The target is a LexA repressor DNA-binding domain-containing protein, or possibly one domain of it.

Target sequence: MREVQLSDVEVRVYEAVGALESRGQVPYPDLIAEEAGMDEEQVHPPLRSLTDKNLLHREDSPMSGLDFGPRWCARQMA

Its site combines acidic helical surfaces with loops bearing hydrophobic side chains. A 79-residue minibinder faces it with helices 1 and 3.

Starting binder: SPFLRAIRNYMQLIVRRAAQDDAELARRLRAVFDRFLALEQRAPDPANFSEDDMRELRSIVNDFKPAKAEYKARRKARQ

All structures and binding changes here are computed predictions, unconfirmed by measurement. Each step mutates the template, meaning the best binder so far. Residues belong to the binder unless marked as the target's.

I14, on helix 1, makes no steady contact with the target. Is there any binding penalty from I14W? None; the prediction is a large bonus. Tryptophan hydrogen-bonds to target D30 and packs against target L31 and E34, probably because its broad ring offers both reach and an NH donor. This variant becomes the template.

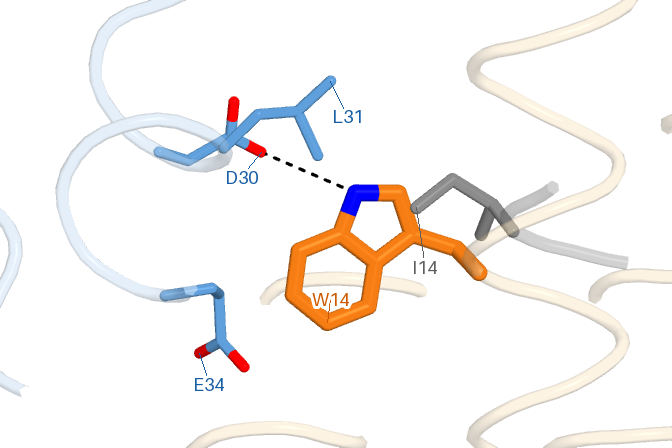
I14W, with the old side chain gray, the new one orange, and target D30, L31 and E34 blue. Throughout, dashed lines are the polar contacts of just the one model drawn; a bond that most other predictions lack is treated as absent in the text.

R17, on helix 1, forms a salt bridge with target E34, while M54, on helix 3, grazes target M63 and L66. Is R17L with M54F a gain-of-affinity change? Yes, predicted affinity improves. L17 gives up the bridge, but F54 and V61 now rest against target L66. Better hydrophobic packing may be responsible, though neither mutation is tested alone. Both are carried forward.

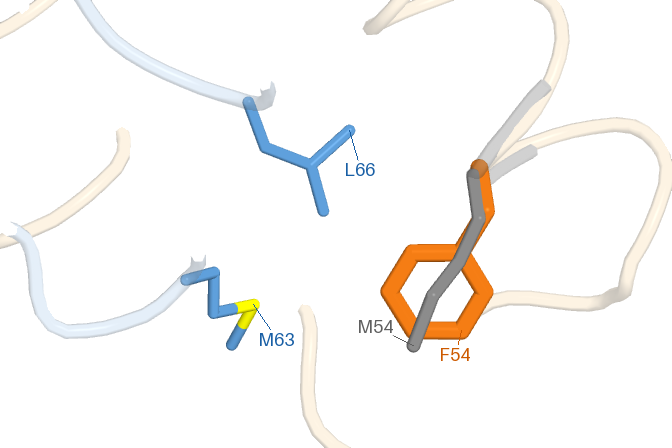
M54F beside target M63 and L66.

W14 contacts target D30, L31 and E34, and K76, on helix 3, pairs with target D39. Would W14I with K76R loosen the binder's grip? Yes, its modelled grip loosens greatly. No reliable bound arrangement emerges, but undoing the earlier tryptophan gain is the likely cause. The template stays.

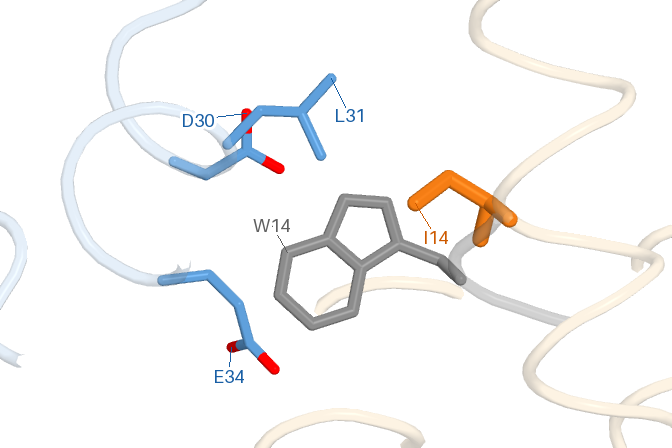
W14I with target D30, L31 and E34.

I7, on helix 1, touches target D67, and V61, on helix 3, touches target L66, D67 and F68. What happens to affinity with I7V and V61M? Predicted affinity falls sharply, so neither is kept. Both positions lose target D67: V7 meets target F68, while M61 retains its other two partners. Shortening one side chain and lengthening the other may spoil the fit around this loop.

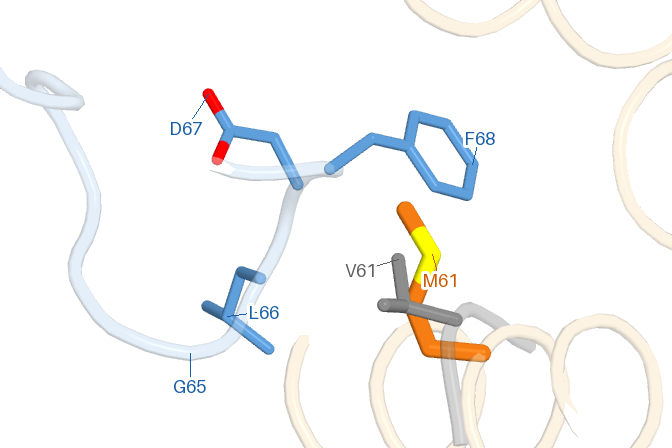
V61M alongside target G65, L66, D67 and F68.

W14 hydrogen-bonds to target D30 and covers the adjoining helical surface. Claim: the W14S variant binds better than the template. Agree or disagree? Disagree; it is predicted to bind far worse and is dropped. Serine holds no steady contact. Although it can donate a hydrogen bond, it seems too short to reach this patch.

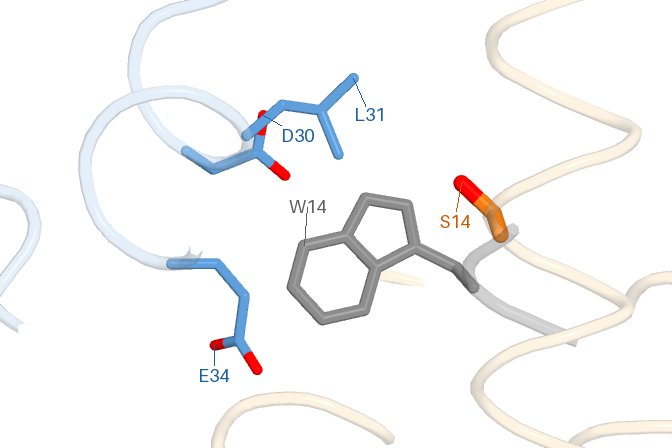
W14S near target D30, L31 and E34.

F54 rests on target L66, and K68, on helix 3, forms a salt bridge with target D30. What is the expected effect of F54H with K68M? Binding is expected to diminish greatly, leaving the template unchanged. H54 only brushes target M63 and L66, and neutral M68 loses the bridge, although K72 forms one with target D30. Lost packing, lost charge or both could be responsible.

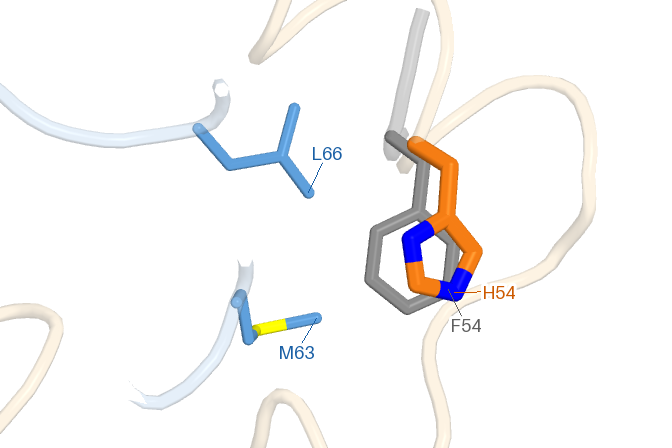
F54H next to target M63 and L66.

L13, on helix 1, contacts target L31, and R58, on helix 3, contacts target L66. Is there any penalty from L13Q with R58K? None is predicted, and no bonus either, so the template stands. Both replacements keep those partners, suggesting that the carbon portions of glutamine and lysine supply enough packing.

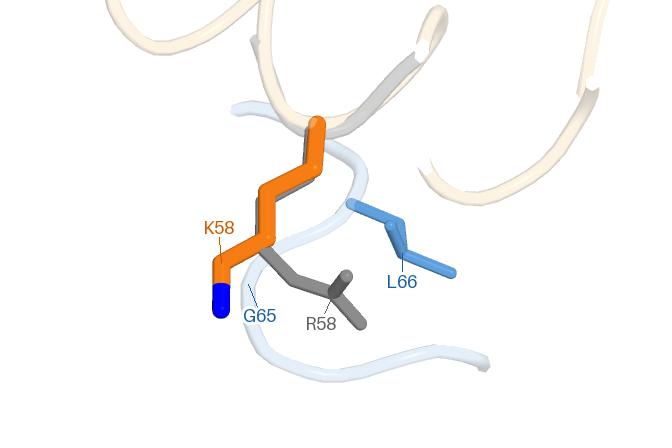
R58K with target G65 and L66.

Y10, on helix 1, nestles among target Y28, D30, L31 and F68, hydrogen-bonding to the aspartate. Is Y10M a gain-of-affinity substitution? No, it greatly reduces predicted affinity and is discarded. The bound structure is too uncertain to interpret, but methionine lacks both the ring and the hydroxyl that probably suit this partly hydrophobic, partly acidic patch.

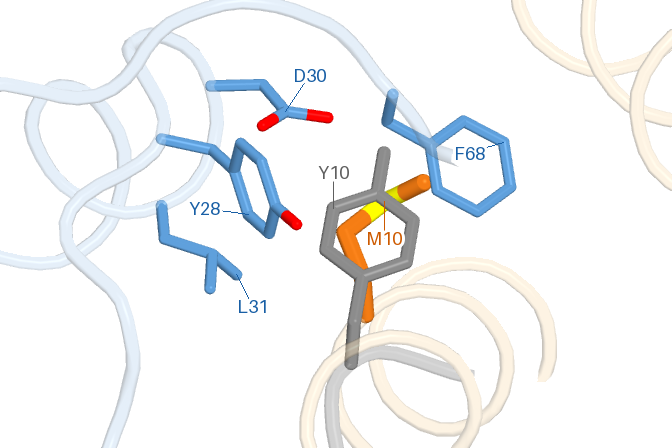
Y10M among target Y28, D30, L31 and F68.

On helix 1, A6 lies against target V26 and I7 against target D67. Would a variant with A6G and I7N lose grip? No, its modelled grip tightens. G6 hardly reaches target V26, but N7 keeps the target D67 contact and hydrogen-bonds to the backbone of target L66. N9 also gains a backbone hydrogen bond with target Q25. These bonds may outweigh the lost packing, though the credit belongs to the pair. Both mutations enter the template.

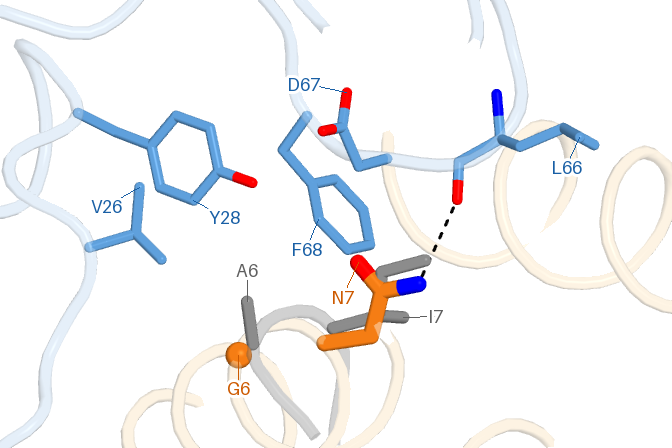
A6G and I7N with target V26, Y28, L66, D67 and F68.

N7 bonds to the backbone of target L66 and touches target D67. What happens to affinity when N7K is introduced? Computed affinity falls, so asparagine stays. Lysine keeps the hydrogen bond, reaches target F68 and forms a salt bridge with target D67. However, it sits near positively charged target R71, and F3 loses target P62, L66 and D67. Repulsion and disturbed packing probably cost more than the bridge returns.

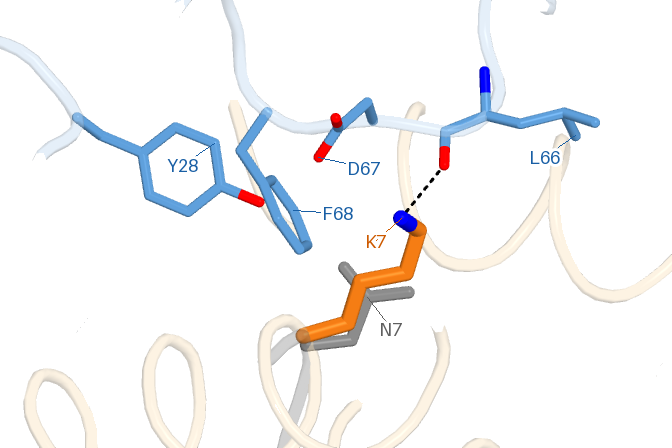
N7K beside target Y28, L66, D67 and F68.

F54 leans on target L66. Claim: the F54Y variant is a better binder than the template. Agree or disagree? Disagree; predicted binding is about equal, and F54 remains. Tyrosine makes the same contact, and its hydroxyl appears to add nothing useful.

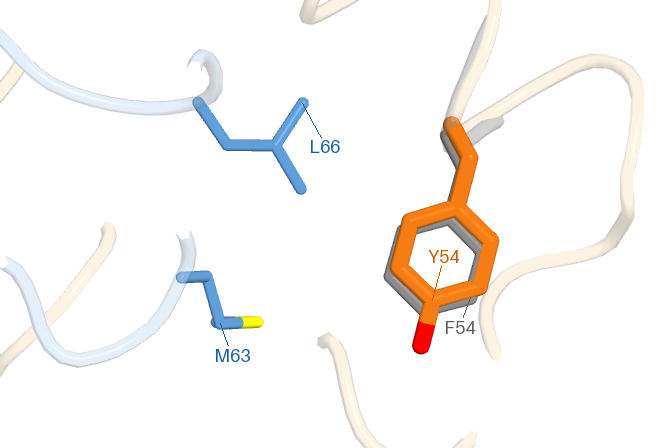
F54Y near target M63 and L66.

F3, on helix 1, touches target P62, M63, L66 and D67, while Y10 touches target Y28, D30, L31 and F68. How should F3R with Y10L affect binding? A large decline is expected, and neither is adopted. R3 retains only target M63, while L10 loses target L31 and the hydrogen bond to target D30. Removing either aromatic side chain could explain the decline.

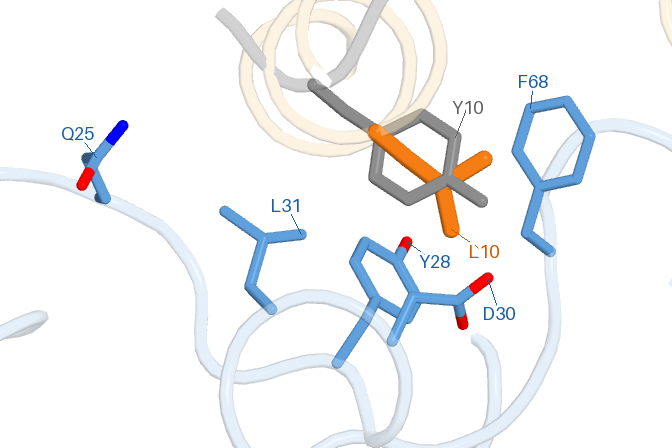
Y10L with target Q25, Y28, D30, L31 and F68.

The template's F54 still sits against target L66. Does F54R carry a binding penalty? The prediction shows neither penalty nor bonus, and the template is retained. Arginine only skims target M63 and L66, so close packing here appears dispensable. That points toward K68M in the earlier loss with F54H, without proving it.

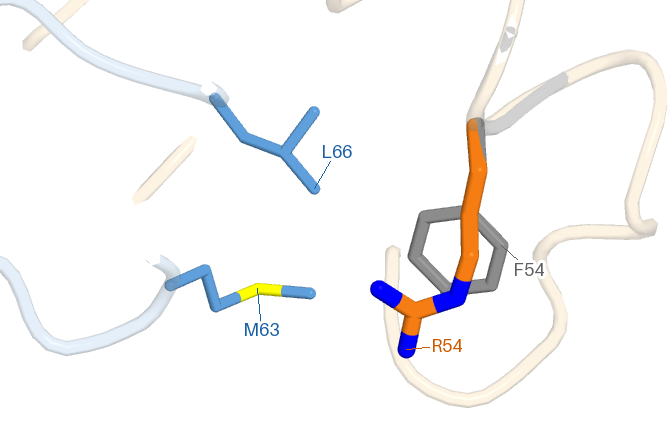
F54R alongside target M63 and L66.

Y10 and W14 both hydrogen-bond to target D30 and contact target L31. Does Y10L with W14N gain affinity? No, predicted affinity drops steeply, and the pair is set aside. N14 preserves its hydrogen bond, but L10 cannot, and neither reaches target L31. Position 14 also loses target E34. The remaining bond apparently cannot make up for the missing rings.

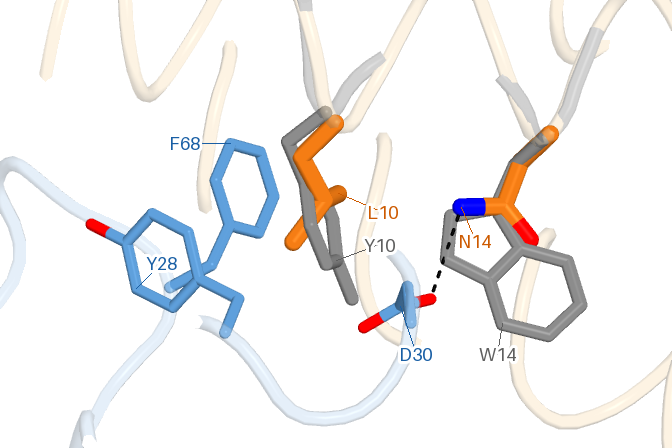
Y10L and W14N with target Y28, D30 and F68, the old binder overlaid on the new pose.

F3 lies along target P62, M63, L66 and D67, and W14 along target D30, L31 and E34. Would F3W with W14H weaken the grip? Yes, the modelled grip is far looser, so the template holds. W3 shifts toward target E59, D60, S61 and R71, leaving target M63 and L66, and N7 loses its bond to the target backbone. H14 still bonds to target D30 but lacks tryptophan's packing. Either mutation may contribute.

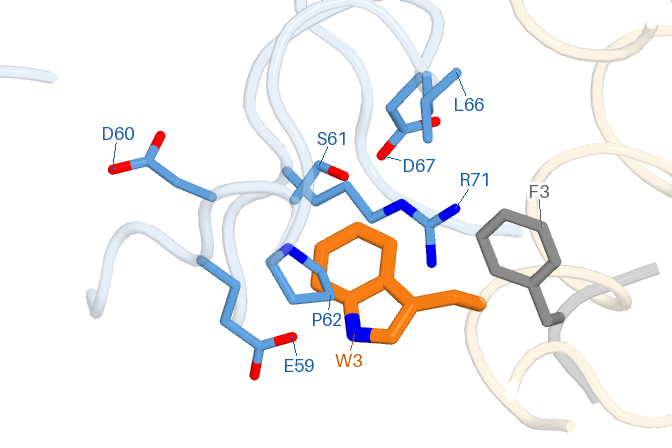
F3W with target E59, D60, S61, P62, L66, D67 and R71.

N9, on helix 1, hydrogen-bonds with target G24 and Q25, and Y10 with target D30. What happens to affinity with N9H and Y10M? Predicted affinity falls heavily, and both are rejected. There is no dependable structure from which to read contacts. Y10M was already damaging alone, so the effect of N9H is unresolved.

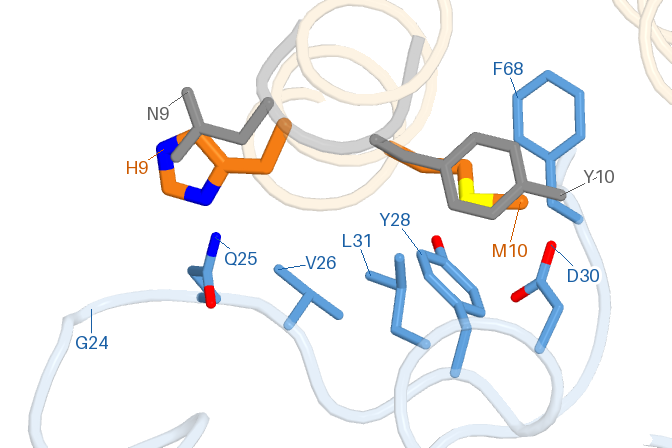
N9H and Y10M with target G24, Q25, V26, Y28, D30, L31 and F68.

The best design carries A6G, I7N, I14W, R17L and M54F. It is predicted to bind far better than the start, with a confidently modelled interface.

Final binder: SPFLRGNRNYMQLWVRLAAQDDAELARRLRAVFDRFLALEQRAPDPANFSEDDFRELRSIVNDFKPAKAEYKARRKARQ

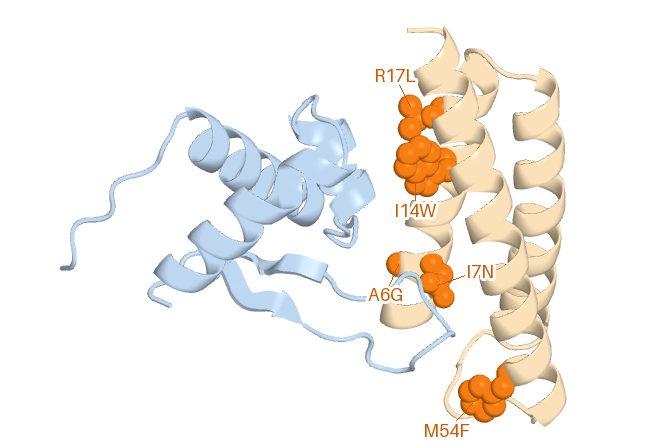
The final complex, with the target pale blue, the binder pale orange and side chains that differ from the start as orange spheres.

The predictions favor, above all, aromatic hydrogen-bond donors at positions 10 and 14: tyrosine and tryptophan, respectively, each bonding to target D30 while covering target L31. Along the target's P62–F68 loop, they favor hydrophobic packing from F3 and V61, supported by M11, L57 and F64, and a neutral backbone-bonding asparagine at position 7, together with G6. Positive K68, K72 and R75 complement target D30, E40 and E34, though their individual contributions are untested.

Position 54 accepts phenylalanine, tyrosine or arginine, and L13Q with R58K is tolerated. The predictions disfavor smaller side chains at 10 or 14, lysine at 7 near target R71, and the pairs I7V with V61M and F54H with K68M.